# Fitting a helical minibinder to an aromatic face of an S9 peptidase

How can a small protein cover a greasy surface while accommodating the charges along its rim? That is the problem posed by this site on a peptidase S9 prolyl oligopeptidase catalytic domain-containing protein from Planctomycetia. Aromatic and aliphatic side chains lie beside several arginines, and burying a polar group among them costs it its water. Every structure and binding effect described here comes from computation, not from experiment.

Target sequence: MTGISWGGYLTCIVAGLDRRLKAAVPVYGCGFLHEDSAWKQSRFDPMPAARRDRWVAAFDPSVYLPGVKCPVLFLNGTNDFAYPLDSYQKSYRLVTAPKALSVRVRLPHGHIWTFGEVDAFIDSRLKGGDRLPDLGKMERAGEMVSAAVKAMGELKVAHLHYAVATGPWAKREWKSAPAEVKGGRVAAKLPTDRPLVYFLAVTDGRGLEVSSPYAELPGPRRKD

Starting binder: DEEIKKLQREQLRKALKAFKKAAEKKSNSKKTSKKYDEVFEAFDKNPNFTFDDFFDALNAILD

The two are predicted to dock like this:
Amino acid sequence: MTGISWGGYLTCIVAGLDRRLKAAVPVYGCGFLHEDSAWKQSRFDPMPAARRDRWVAAFDPSVYLPGVKCPVLFLNGTNDFAYPLDSYQKSYRLVTAPKALSVRVRLPHGHIWTFGEVDAFIDSRLKGGDRLPDLGKMERAGEMVSAAVKAMGELKVAHLHYAVATGPWAKREWKSAPAEVKGGRVAAKLPTDRPLVYFLAVTDGRGLEVSSPYAELPGPRRKD
Amino acid sequence: DEEIKKLQREQLRKALKAFKKAAEKKSNSKKTSKKYDEVFEAFDKNPNFTFDDFFDALNAILD
Repeated sequence: MTGISWGGYLTCIVAGLDRRLKAAVPVYGCGFLHEDSAWKQSRFDPMPAARRDRWVAAFDPSVYLPGVKCPVLFLNGTNDFAYPLDSYQKSYRLVTAPKALSVRVRLPHGHIWTFGEVDAFIDSRLKGGDRLPDLGKMERAGEMVSAAVKAMGELKVAHLHYAVATGPWAKREWKSAPAEVKGGRVAAKLPTDRPLVYFLAVTDGRGLEVSSPYAELPGPRRKD
Repeated sequence: DEEIKKLQREQLRKALKAFKKAAEKKSNSKKTSKKYDEVFEAFDKNPNFTFDDFFDALNAILD
């Protein structure tokens, strides 16, 4: 089952409730609509807190995502205004079934059904096609960050994507630096910018991209 | 576009059925069950049912 925008919202819910699904791909849409979404200010902030909690408990994908049993590919952009990256990653983290993440730098929010990652993910789960690269959680040692990577073939390119972690997610300015692939790991040196948000990404020989969950480093401690 | 729209309507119907089933497990309220049926009817009558329509319908169930 795949869905784009609020179709991604619906995909998260159905995947948590329908045990017959073999694979799920929420594109853009995610849970935590009450926290940072395009509907927070217009719909959730006017609600009394108790009513907002009831709406979330009944209808938000965050309640259903822990129940997902099928493999899931989460695909979004870094700057999506409707479904911001923090809500997207929180949604990704609720899934305990096999999962993958593809976060694209400045991917526009649009109704496009031509993501090669979606087709490849579904084919790998339903039709015996080659899997997407499996990119693990980042590990930091000083100024270096790395993650384990498994791929069916040679990786074409790898990057560290990063931004100064200030202001709305939709307005952050993302930059990219090369990452190296060696010994089954992707590694890069972290920039000195603070506060920092960053993640690793790899692109396989098919041109298909997967990414790690992002991590954050705080800014300098303010002296009062 | 029409295929995407048709797919989203199928997904919306599945989600509404799941919400109704979950609500019925928690309560035997005929009033709550009727409110879900009204959302299904509004959805079926409107081929251009939007997320805002969906949100308002779901929120009204909590009344």

The binder has three helices, with helices 1 and 3 supplying most of the interface. Each variant is built on, and compared with, the best design so far, called the current lead. Mutations always refer to the binder.

## Helix 3 and the aromatic surface

The first variant combines L7T and L58F. L7, in helix 1, has no steady target contact, while L58, in helix 3, rests against the target's F59. The pair comes out behind in the prediction. T7 only grazes target T2, and F58 meets the same partner as the leucine. The larger ring may fit poorly, but the two mutations cannot be judged separately.

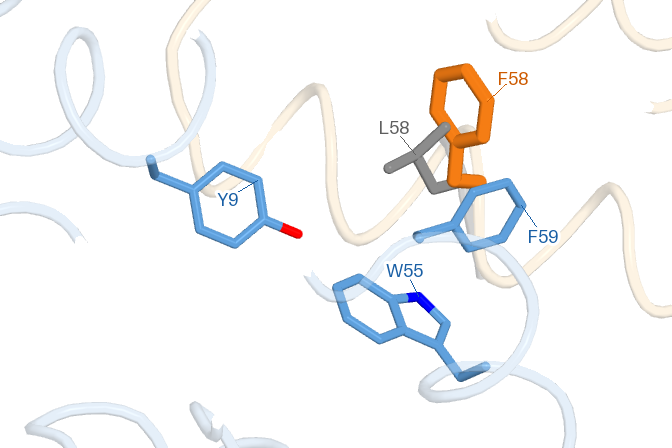
L58F beside target Y9, W55 and F59, with the old side chain in gray, the new one in orange and target residues in blue. Only one of the repeated predictions is pictured each time, with dashes for its possible hydrogen bonds; only those that persist from model to model count as bonds in the text.

Q8K and F51L alter two neighbours of the target's W6: Q8 touches it from helix 1, and F51, in helix 3, covers it along with target L33 and W39. The prediction is about level, so the starting design remains the current lead. Both new residues still meet W6. L51 keeps W39 but gives up L33, while the binder's F55 picks up both, which may compensate.

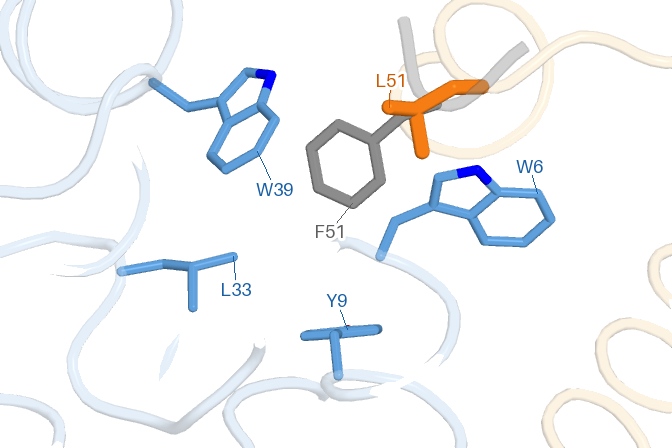
F51L with target W6, Y9, L33 and W39.

F55M replaces a helix 3 ring that lies against target R43, F44, M47 and W55. It is expected neither to help nor to hurt, and is not kept. Methionine retains all these partners except M47, suggesting that a flexible, nonpolar chain can do much of the ring's work.

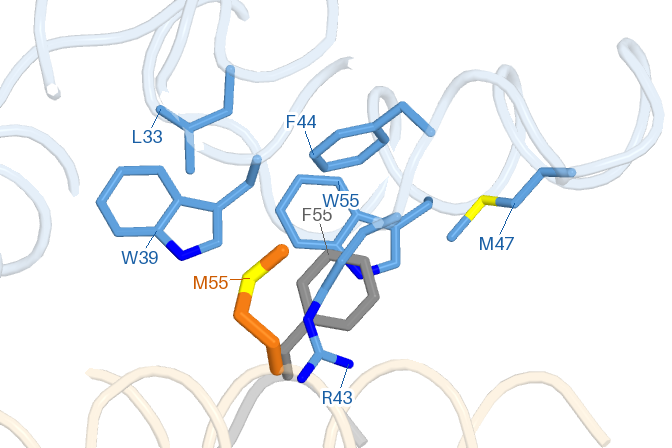
F55M among target L33, W39, R43, F44, M47 and W55.

F55R puts a positive charge in place of that same ring. This variant falls behind in the prediction. R55 contacts only target R43, a like charge, and the salt bridge from binder D52 to R43 disappears. Lost hydrophobic packing and repulsion probably both contribute.

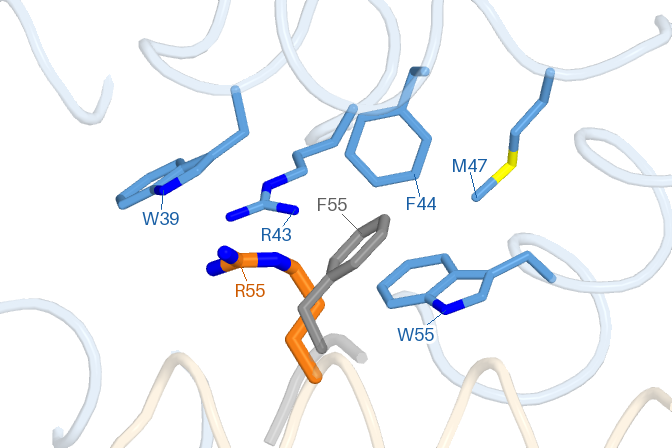
F55R with target W39, R43, F44, M47 and W55.

## Helix 2 and the arginine rim

Y36R changes the helix 2 residue that leans on the target's F59. The mutation is expected to hurt. R36 finds no steady partner, and helix 1 rearranges its contacts, with Q11 leaving target M1 and L10. The tyrosine may both cover F59 and help hold the binder in position.

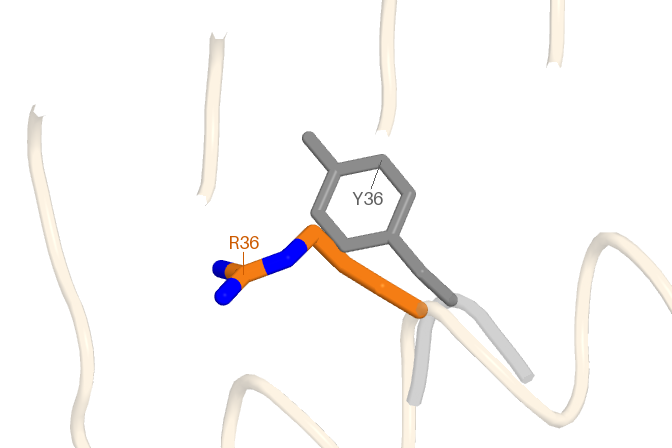
Y36R, with the old binder laid onto the new pose and no target residue close enough to be drawn.

D56R reverses the charge of a helix 3 aspartate that forms a salt bridge with target R43. The prediction hardly moves, and the current lead stands. R56 makes no steady target contact. The bridge therefore seems dispensable, perhaps because water competes well for charges at the rim.

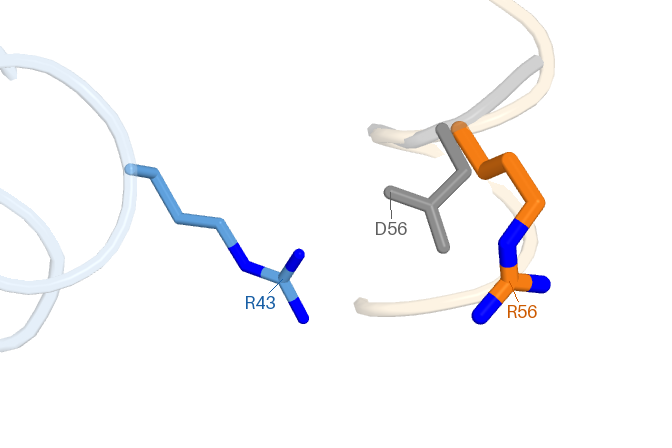
D56R near target R43.

## The centre and end of helix 3

F54Y adds a hydroxyl to a ring that sits against target W6, Y9 and L10. It comes out ahead in the prediction and becomes the current lead. Y54 no longer touches L10, but stays on W6 and Y9 and forms a hydrogen bond to Y9. The likely benefit is that aromatic packing survives while the new polar group finds a partner.

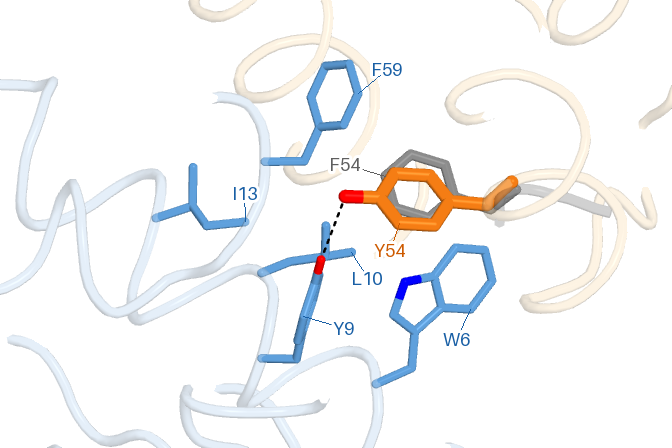
F54Y among target W6, Y9, L10, I13 and F59.

F51S and L62Y act at opposite ends of helix 3. F51 covers target W6, L33 and W39, while L62 lies against target R54, W55 and F59, with a backbone hydrogen bond to R54. Together the mutations are expected to hurt. S51 keeps only W6, and Y62 settles on target A58 and F59 without that hydrogen bond. Either loss of coverage could be responsible.

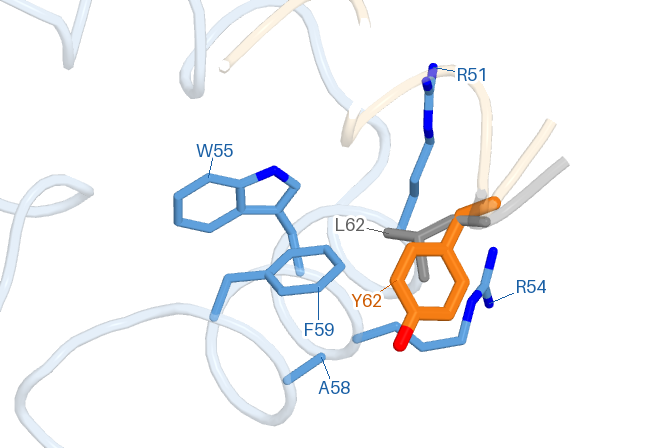
L62Y with target R51, R54, W55, A58 and F59.

## Around target F59 and along helices 1 and 2

F19Y and L58Q add polar groups near the target's F59. F19, in helix 1, touches it along with target I13 and Y64, and L58 meets it from helix 3. The prediction puts this variant far behind. Yet Y19 keeps its partners and hydrogen-bonds to the backbone of F59, while Q58 stays on F59 and hydrogen-bonds to target W55. These bonds may not repay the cost of stripping water from the new polar groups.

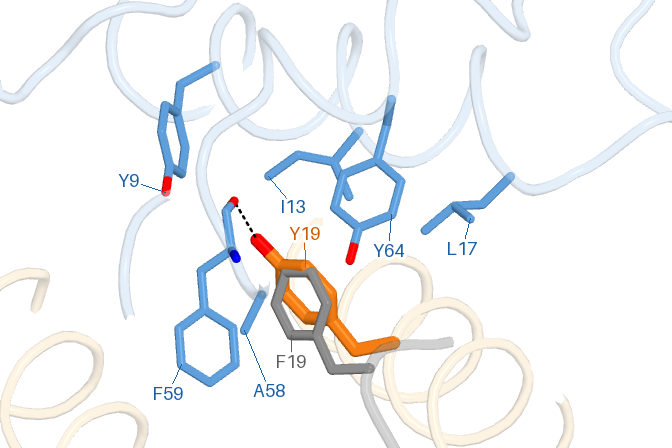
F19Y with target Y9, I13, L17, A58, F59 and Y64.

E41K reverses a charge on helix 2, at a position without steady target contact. The predicted outcome is essentially unchanged, and the mutation is left out. K41 also stays clear of the target, which probably explains the indifference.

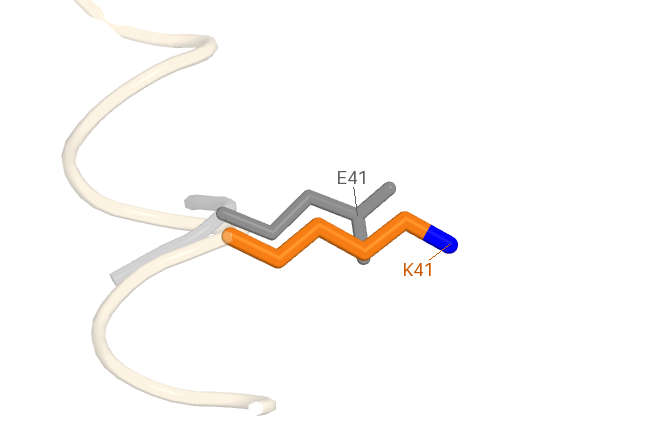
E41K, with no target residue close enough to be drawn.

L12Q is paired with F49M. In the current lead, L12 of helix 1 sits against target W6 and L10, and the loop residue F49 just brushes W6. This variant comes out behind in the prediction. Q12 and M49 keep the same partners, so the contacts offer little explanation. An amide may suit that nonpolar spot less well than leucine.

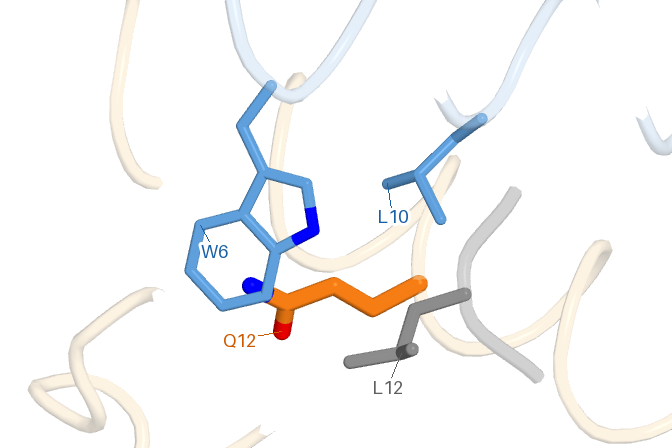
L12Q beside target W6 and L10.

A18L enlarges a helix 1 residue that touches target L17. The prediction is a draw, leaving the current lead in place. L18 reaches target V14 as well, but the hydrogen bond from binder Q11 to target T11 is lost, possibly offsetting the extra packing.

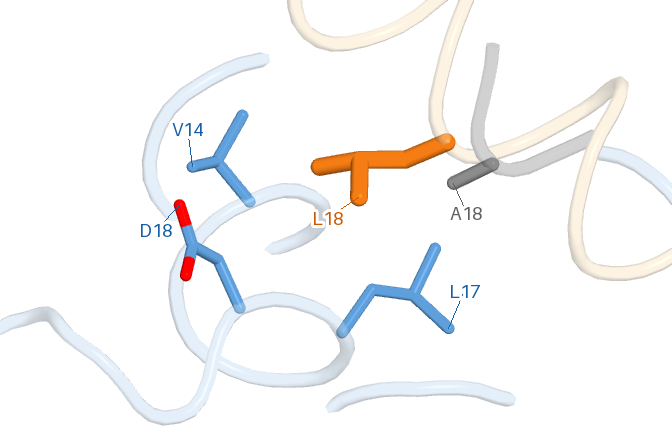
A18L near target V14, L17 and D18.

## Helix 3 and the loop before it

L58P and L62V replace the two leucines on target F59, of which L62 also touches target R54 and W55. The combination is expected to hurt badly. No reliable bound arrangement emerges, so new contacts cannot be described. Proline lacks the backbone NH needed within a helix, and β-branched valine is a poorer helix former than leucine, so helix 3 may be disrupted.

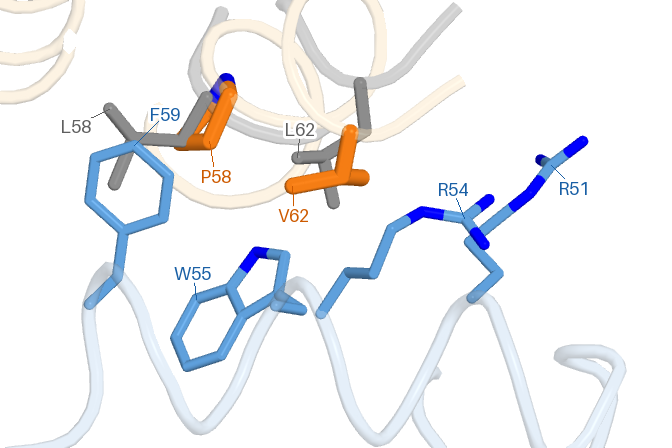
L58P and L62V with target R51, R54, W55 and F59.

L58Q, now on its own, changes the leucine resting on target F59. It lands behind in the prediction. Q58 still touches F59, but binder F51 loses target L33, and binder N59 loses a hydrogen bond to target R51. A nonpolar side chain appears preferable here. Since the earlier pairing with F19Y falls further behind, that tyrosine probably adds a cost of its own in that combination.

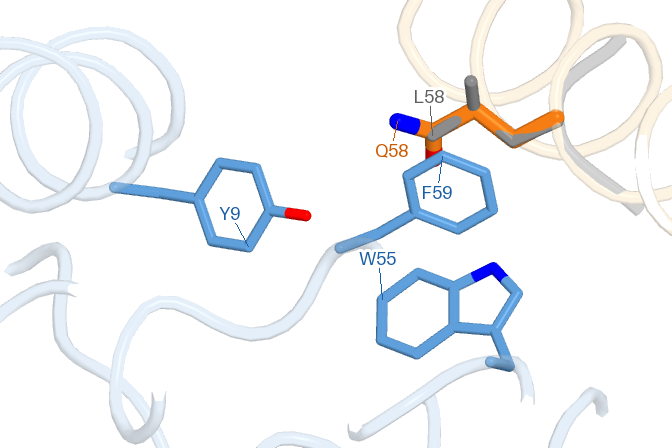
L58Q beside target Y9, W55 and F59.

F49M returns alongside D52G. F49 skims target W6 from the loop, and D52, early in helix 3, forms a salt bridge with target R43. The pair comes out ahead in the prediction and becomes the current lead. M49 and the binder's F43 now pack against W6, while binder L12 leaves it. G52 only grazes target W39 and R43, and binder D56 and N59 gain packing on target R43 and M47, respectively. Removing the aspartate may let this region settle closer, although neither mutation is tested alone.

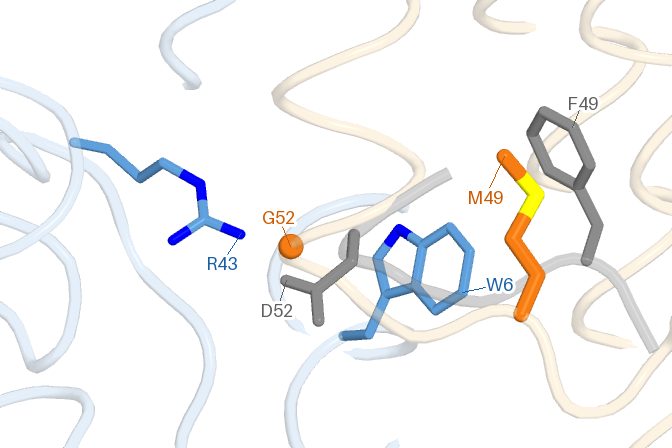
D52G and F49M with target W6 and R43.

## The assembled interface

The best design overall carries F49M, D52G and F54Y. It comes out far ahead of the start in the prediction, with a confidently modelled interface.

Final binder: DEEIKKLQREQLRKALKAFKKAAEKKSNSKKTSKKYDEVFEAFDKNPNMTFGDYFDALNAILD

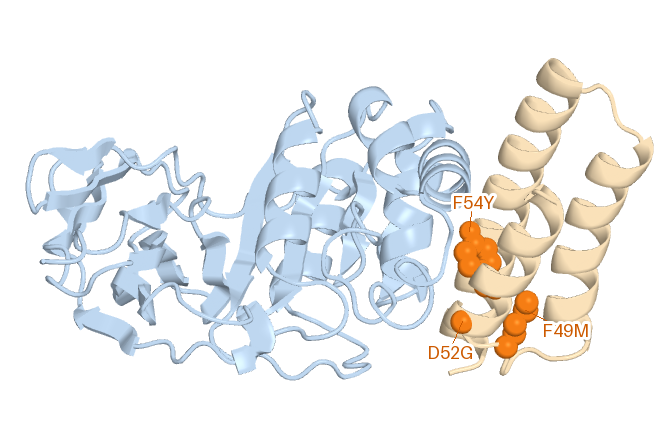
The whole final complex, with the target in pale blue, the binder in pale orange and the side chains that differ from the start as orange spheres.

The predictions favor broad nonpolar coverage of this target. Around its W6 and Y9, that means a large hydrophobic residue at binder position 51 and a tyrosine at 54, whose hydroxyl has a partner. Methionine at 49 is favored when paired with glycine at 52. Position 55 accepts phenylalanine or methionine against target F44 and W55. Around target F59, the favored set is F19, Y36, L58 and L62, although the evidence for 19, 51 and 62 comes from paired mutations, as does that for keeping L12 against target L10.

The predictions disfavor arginine at 36 or 55 and glutamine at 58, and they suggest caution with helix-breaking residues late in helix 3. Charge at 41 and 56 matters little, and the binder's salt bridges to target R43 appear individually expendable. A new hydrogen bond seems most useful when it preserves the hydrophobic packing around it.